Interviewer: What surface of the target does this nanobody cover?

Designer: The target is an OmpA family protein from Trabulsiella odontotermitis, and the binder lies across its beta strands, reaching onto neighbouring loop and helix residues. All structures and outcomes here are computed predictions, not laboratory measurements.

Interviewer: The target sequence is: NVSEIQLIGFTDAIGSRDANLRLSEARADTVRSLLIAQGIKPEMINNTMGQGVAQTAEGCGTRASQQDAGCNANSRRVDILVRGN

The starting binder is: DVQLQESGGGLVQAGGSLRLSCAASGSVSDARLMGWWRQAPGKEREFVARITSDGTTYLADSVKGRFTISIDSAENTLALQMNRLKPEDTAVYYCFAYYNWLYWGQGTQVTVSS

Folding the sequences together gives this model.
């Protein structure tokens, strides 16, 4: 049984740190809204936050170039953490 | 469950310094990342700083150059050194730690008087 959910957003390294913090938060909020629309009770989602640039984006370029797009793809994500009773 | 407890908050004059500490019931070396968020009354929470397991730090632009985040493995604590404090740094500061789950402390009040 799922009883608690946490959503943690991340970005690639493209853009400024402050923009990436905001983007990562917005990503997590979008996933939260989708889960609620699918019937997840809001009180089950006990944390929704952004963490900015993912550690997996270290070493990738900071520009939106074709070379950097593939390197950064795994960093653009939301971690969905679940616990049950 | 990991429990986190902040300490070191208080009242300080602008220009002063304060050091926050976060004690964890789990090993700080096992955390994927740890850090600090803050929230002033009536405002949205604000990222302050984080440190990853490899020692890489990440600070918000508003505190970069003034705040330093560190882990003390021997004391099993996370620390936030806050220098050149400004009234806009006034907030409740929350420690967090991400293992396979994200845990929060209860928060410690920092008040910077002008």
């Amino acid at each position: 049984n799922v009883s608690e959910i946490q959503l943690i957003g991340f970005t690639d390294a493209i853009g400024s740190r402050d923009a990436n913090l905001r983007l990562s938060e917005a990503r997590a909020d979008t996933v939260r809204s989708l889960l609620i629309a699918q019937g997840i009770k809001p009180e089950m989602i006990n944390n929704t936050m952004g963490q900015g640039v993912a550690q997996t984006a270290e070493g990738c370029g900071t520009r939106a170039s074709q070379q950097d797009a593939g390197c950064n793809a795994n960093s653009r994500r939301v971690d969905i953490l679940v616990r049950g009773n | 469950d990991v429990q986190l407890q902040e300490s070191g908050g208080g009242l300080v004059q602008a220009g002063g310094s304060l050091r926050l500490s976060c004690a964890a019931s789990g090993s700080v070396s096992d955390a994927r990342l740890m850090g600090w968020w803050r929230q002033a009354p009536g405002k949205e929470r604000e990222f302050v700083a984080r440190i990853t397991s490899d020692g890489t730090t990440y600070l918000a632009d508003s505190v970069k150059g003034r705040f330093t985040i560190s882990i003390d493995s021997a004391e099993n604590t996370l620390a936030l050194q806050m220098n050149r404090l400004k009234p806009e740094d006034t907030a409740v500061y929350y420690c967090f730690a991400y293992y396979n789950w994200l845990y929060w402390g209860q928060g410690t009040q920092v008040t910077v008087s002008s």

Numbering runs sequentially along each chain, with no antibody scheme. Each variant is compared with the reference, the best design so far. What does the binder swap T57Q do?

Designer: T57, in CDR2, has no lasting contact with the target. The variant scores level with the reference, which stays. Glutamine only grazes target R17, and binder D54 loses its hydrogen bond to target Q55 at no evident cost.

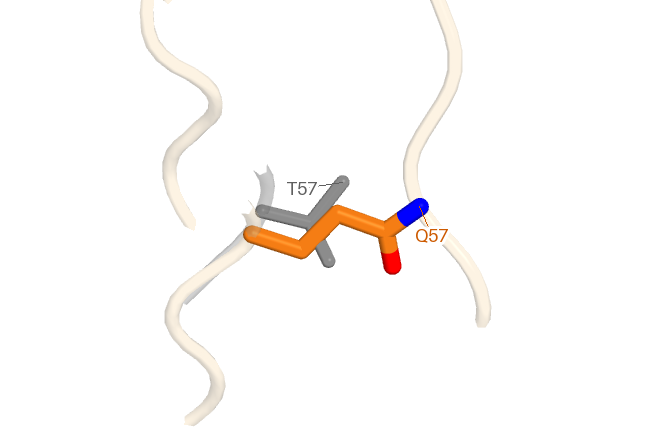
T57Q, with the old side chain gray and the new one orange; target residues, blue in close-ups, are too distant to appear here. Here and below, any dashes link polar atoms that lie close in one sampled model; the text follows the consensus of the predictions, so the two can differ.

Interviewer: What about W101Y?

Designer: W101, in CDR3, rests against target strand residues E4, I5, Q6, L81, V82 and R83. Tyrosine is predicted to destabilize the complex severely, and no reliable binding arrangement emerges. Its smaller ring probably cannot span the patch that tryptophan covers.

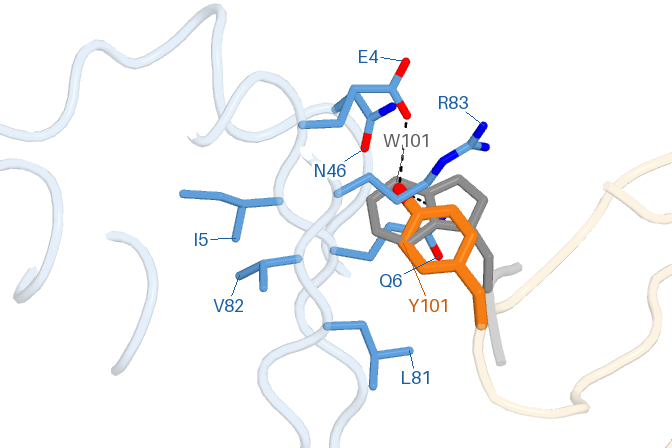
W101Y beside target E4, I5, Q6, L81, V82 and R83.

Interviewer: And R50D+W101H?

Designer: R50, in CDR2, hydrogen-bonds to the target backbone at Q51 and V53, while W101 covers that strand patch. The pair scores far below the reference, leaving the binder's placement uncertain. Losing the large ring could be enough, but aspartate also cannot donate arginine's hydrogen bonds, so either swap may contribute.

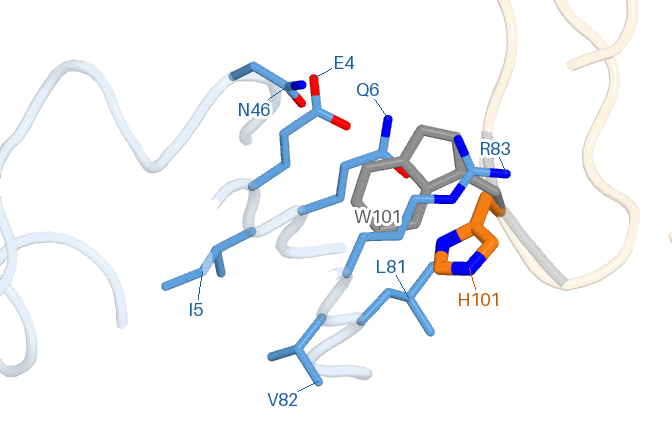
W101H laid onto the earlier design's pose, near target E4, Q6, L81 and R83.

Interviewer: How does N100S+L102P fare?

Designer: Both sit in CDR3. N100 brushes target L81; L102 lies against target I8 and M49 and makes a backbone hydrogen bond to target Q6. The modelled interaction gets much weaker, with no dependable pose. Proline lacks an amide hydrogen and restricts the backbone, which could disrupt that bond, though its effect is not separated from serine's.

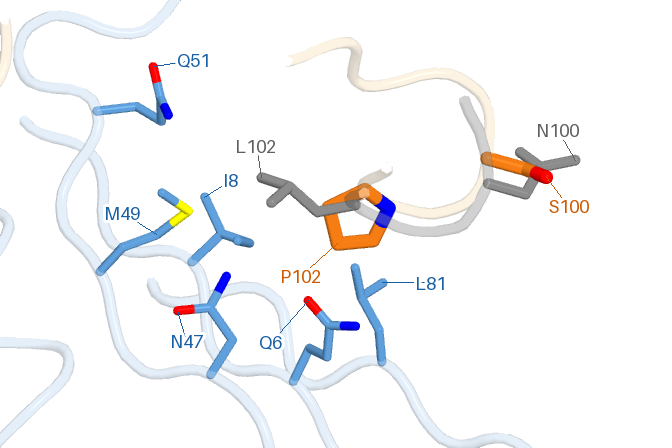
N100S+L102P with target Q6, I8, M49 and L81.

Interviewer: What happens with L33F+L59N?

Designer: L33, in CDR1, has no regular target partner, and L59, in CDR2, just reaches target R17. This variant is predicted to improve binding and becomes the reference. F33 lies against target Q51, while N59 still only skims R17.

Elsewhere, binder F47 meets target Q51, binder Y58 hydrogen-bonds to the backbone of target V53, and the backbone of binder D61 bonds to target D18. Binder Y98 loses its bond to target D79, and binder W104 leaves target M49. The new ring may fill a gap, but this pair alone cannot assign credit.

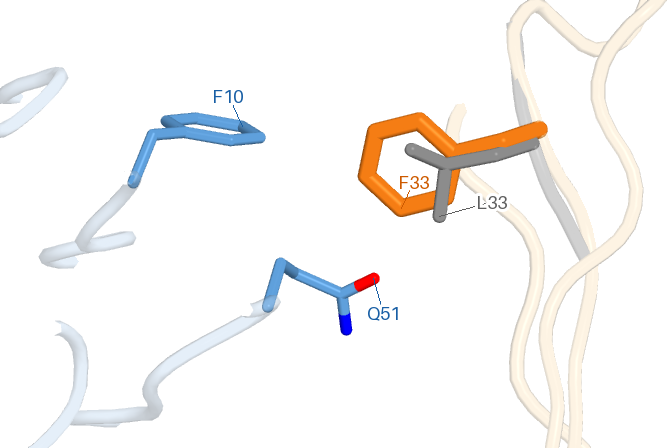
L33F with target F10 and Q51.

Interviewer: What if N59L puts the leucine back?

Designer: N59 has only that glancing contact with target R17. Predicted binding is essentially unchanged, so the reference keeps N59. Leucine makes equally little contact, and since this variant differs from the start only by L33F, the earlier gain appears to come from phenylalanine.

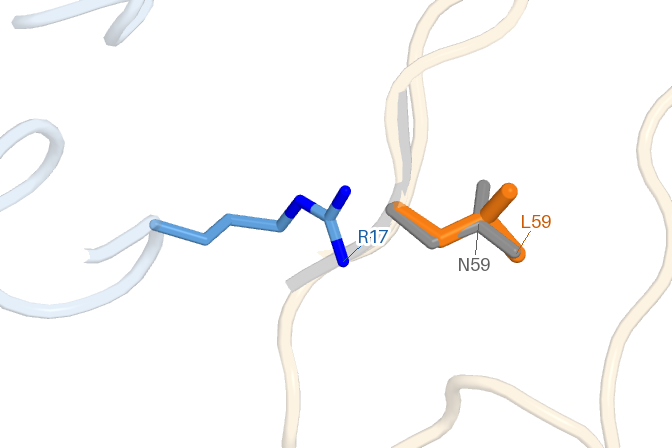
N59L near target R17.

Interviewer: What comes of D54T+W101R?

Designer: D54, in CDR2, hydrogen-bonds to target Q55, and W101 spans the strands around target Q6 and L81. Together the swaps are predicted to impair binding greatly, and no trustworthy contacts can be read. Arginine lacks the broad ring and would bring positive charge near target R83, a plausible cause, although D54T is not isolated.

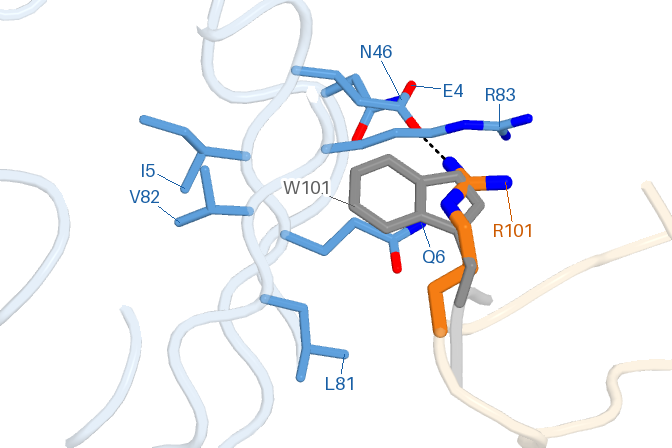
W101R among target E4, Q6, L81 and R83.

Interviewer: And T56L?

Designer: T56, in CDR2, leans on target E58. The variant scores about the same and is not kept. Leucine finds no steady partner. Binder F33 gains target F10 and binder Y98 regains its bond to target D79, while binder D54 lets go of target Q55. These shifts may offset one another.

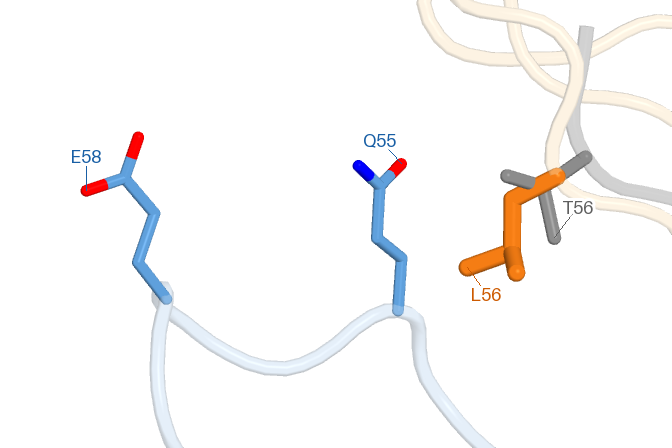
T56L with target Q55 and E58.

Interviewer: How about T56Y?

Designer: The same threonine against target E58 is replaced, and the modelled interaction holds steady, so T56 stays. Tyrosine keeps that contact, while binder R32 comes near the similarly charged target R77. Extra bulk here seems tolerated but unrewarded.

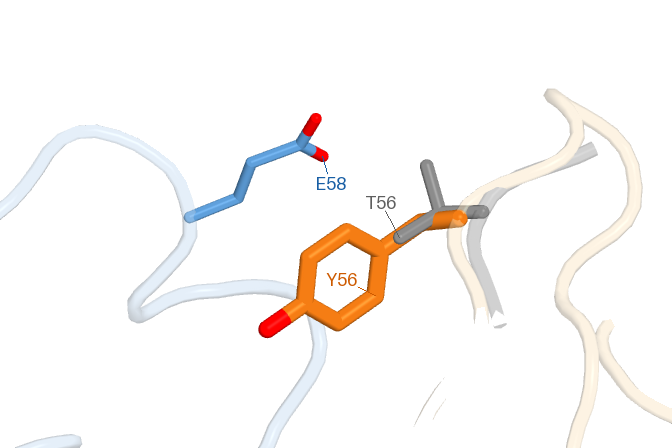
T56Y beside target E58.

Interviewer: What does N59L+L102P do?

Designer: N59 grazes target R17, while L102 touches target M49 and bonds through its backbone to target Q6. The variant scores far below the reference and has no settled pose. Because N59L alone is neutral, proline is the likely cause, presumably by disturbing the backbone next to binder W101.

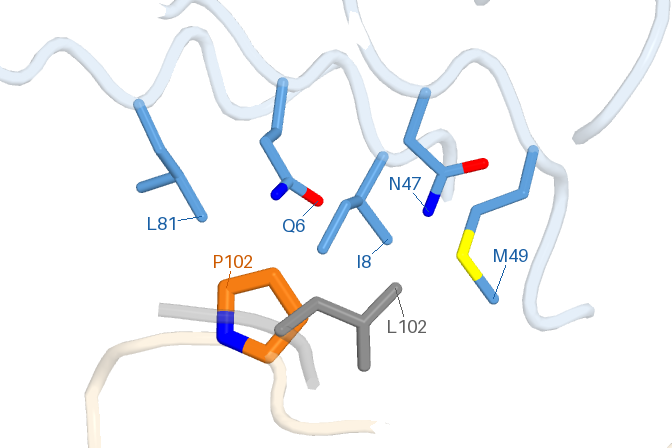
L102P with target Q6, I8, N47, M49 and L81.

Interviewer: And N59D?

Designer: Again the asparagine hardly reaches target R17. The swap makes no appreciable difference to predicted binding, and the reference stands. D59 forms a backbone hydrogen bond to R17, while binder D61 loses its own to target D18. That looks like an even trade, and the added charge forms no salt bridge.

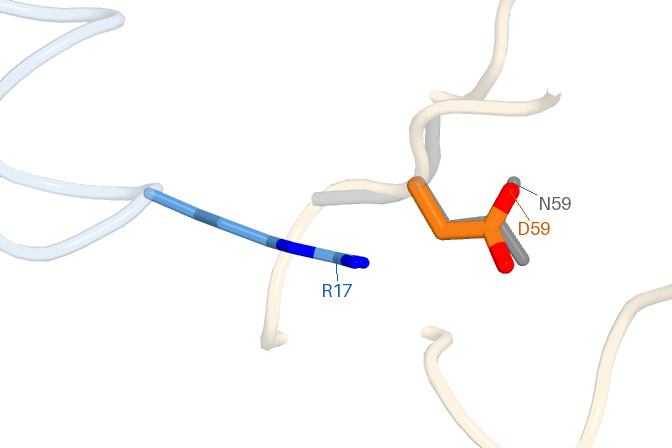
N59D near target R17.

Interviewer: What about D54N?

Designer: D54 offers a hydrogen bond partner to target Q55. Asparagine scores on a par with it and is not adopted. N54 lacks that bond and merely brushes target E58, while binder F33 picks up target F10 and binder Y98 bonds to target D79. The Q55 bond seems replaceable.

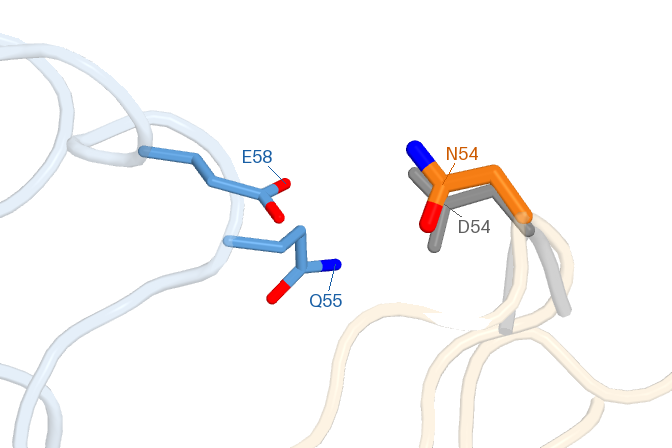
D54N with target Q55 and E58.

Interviewer: How does W101N come out?

Designer: W101 still covers target E4 to Q6 and L81 to R83. With asparagine, the modelled interaction gets far weaker, and the binder cannot be placed with confidence. A small polar side chain presumably leaves most of that surface uncovered.

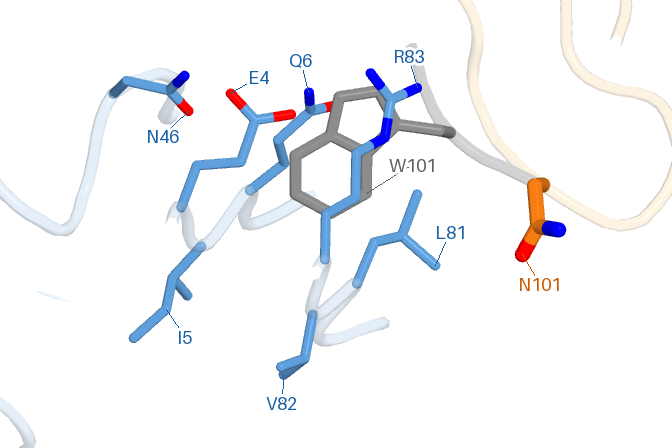
W101N facing target E4, I5, Q6, L81, V82 and R83.

Interviewer: And F96Y?

Designer: F96, at the base of CDR3, sits against target Q51. The swap is predicted to stabilize the complex and joins L33F+L59N in the reference. Y96 keeps that contact, adds a hydrogen bond to Q51 and reaches target M49. Binder F33 gains target F10, while binder F47 loses Q51. The hydroxyl probably helps by giving the glutamine a polar partner without sacrificing the ring.

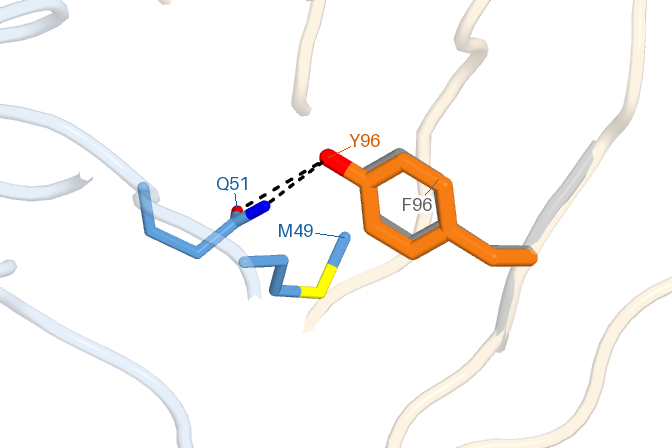
F96Y with target M49 and Q51.

Interviewer: What does Y58L change?

Designer: Y58, in CDR2, contacts target R17, L21, G52 and V53, and hydrogen-bonds to the backbone of R17 and V53. The variant scores much like the reference, which keeps tyrosine. Leucine retains only the packing against R17 and L21. The contacts do not explain why losing the rest costs so little.

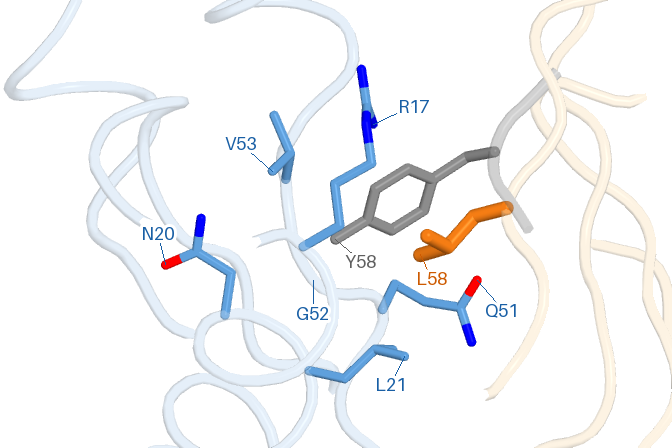
Y58L among target R17, L21, G52 and V53.

Interviewer: How about Y98R?

Designer: Y98, in CDR3, lies over target I8 and L81. The modelled interaction gets stronger, and R98 is carried into the reference. Arginine forms a salt bridge with target D79 and still rests on L81, although binder D61 loses its backbone bond to target D18. A long side chain with a positive tip likely suits this spot, where an acid adjoins a hydrophobic surface.

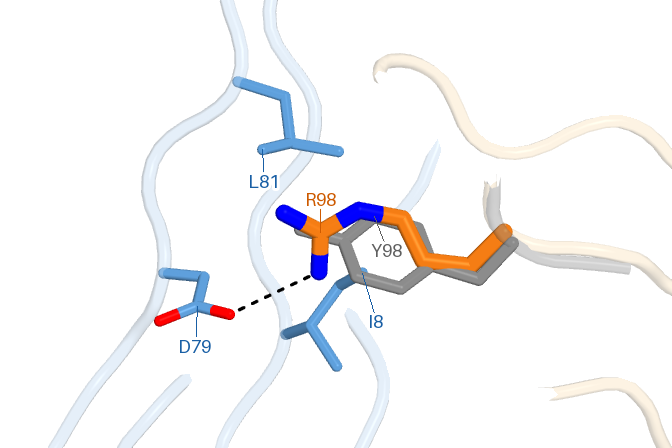
Y98R with target I8, D79 and L81.

Interviewer: What happens with T56H+W101E?

Designer: T56 now only skims target E58, while W101 holds its usual strand patch. The combination is predicted to destabilize the complex greatly and yields no credible pose. Glutamate would cover less surface and bring negative charge near target E4. Given the earlier tolerance at binder position 56, W101E is the likelier cause.

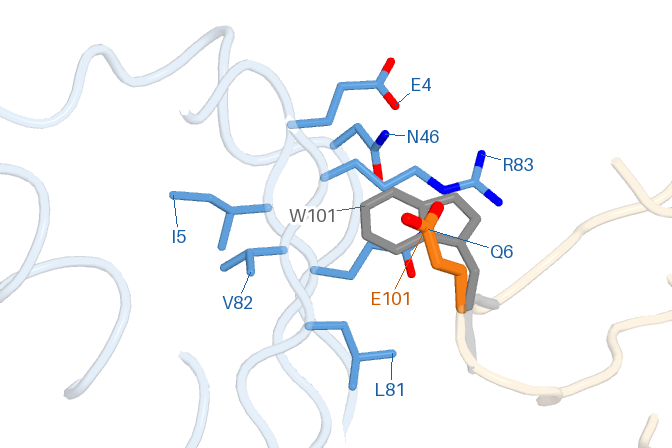
W101E laid onto the earlier design's pose, near target E4, Q6, L81 and R83.

Interviewer: And W101D+Y103A?

Designer: W101's patch includes target R83, to which Y103, also in CDR3, hydrogen-bonds. This variant scores far below the reference, with its position on the target unresolved. Removing both rings probably strips away much of the loop's contact surface, but alanine's share is unknown.

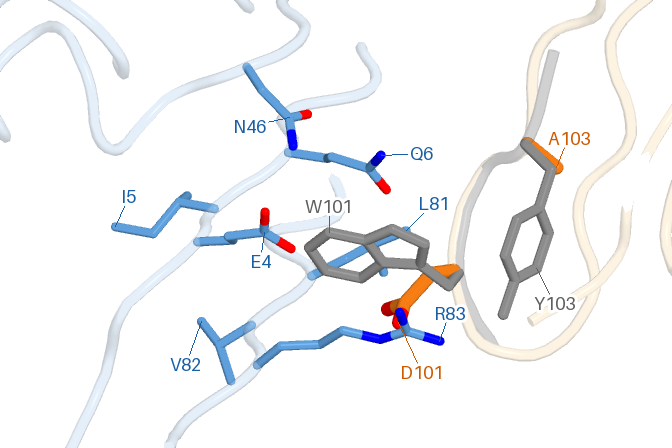
W101D+Y103A laid onto the earlier design's pose, near target E4, Q6, L81 and R83.

Interviewer: What about Y58L+L102P?

Designer: Y58 touches target R17, L21, G52 and V53, bonding to the V53 backbone. L102 meets target M49 and makes its backbone bond to target Q6. The pair is predicted to impair binding severely, and no reliable arrangement appears. Y58L alone is neutral in an earlier reference, so suspicion again falls on proline.

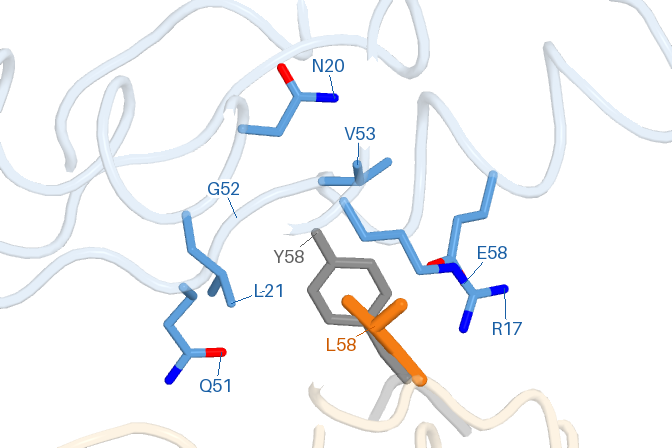
Y58L with target R17, L21, G52, V53 and E58.

Interviewer: Which design is best overall?

Designer: The one carrying L33F+L59N+F96Y+Y98R. It scores far above the start, and its interface is predicted with moderate confidence.

Its sequence is: DVQLQESGGGLVQAGGSLRLSCAASGSVSDARFMGWWRQAPGKEREFVARITSDGTTYNADSVKGRFTISIDSAENTLALQMNRLKPEDTAVYYCYARYNWLYWGQGTQVTVSS

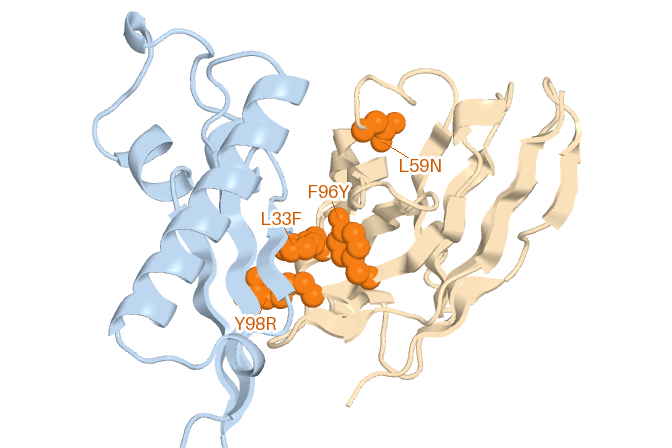
The whole final complex, with the target pale blue, the binder pale orange and the side chains that differ from the start as orange spheres.

Interviewer: So what does this target want from a binder?

Designer: The predictions favor tryptophan at binder position 101, spread across the target strands bearing Q6 and L81, beside a residue at 102 whose backbone can bond to target Q6. Around target Q51 they favor aromatic rings: phenylalanine at binder 33, and tyrosine at 96 for its added hydrogen bond. At binder 98 they prefer arginine, which pairs with target D79 while covering L81.

The single swaps at binder 54 and 56 through 59 make little predicted difference, even when hydrogen bonds come and go. Binder R50 and Y103 keep their hydrogen bonds in the best design, but neither is changed alone, so their importance remains open. What the predictions consistently disfavor is replacing W101, even with another aromatic residue, or putting proline at 102.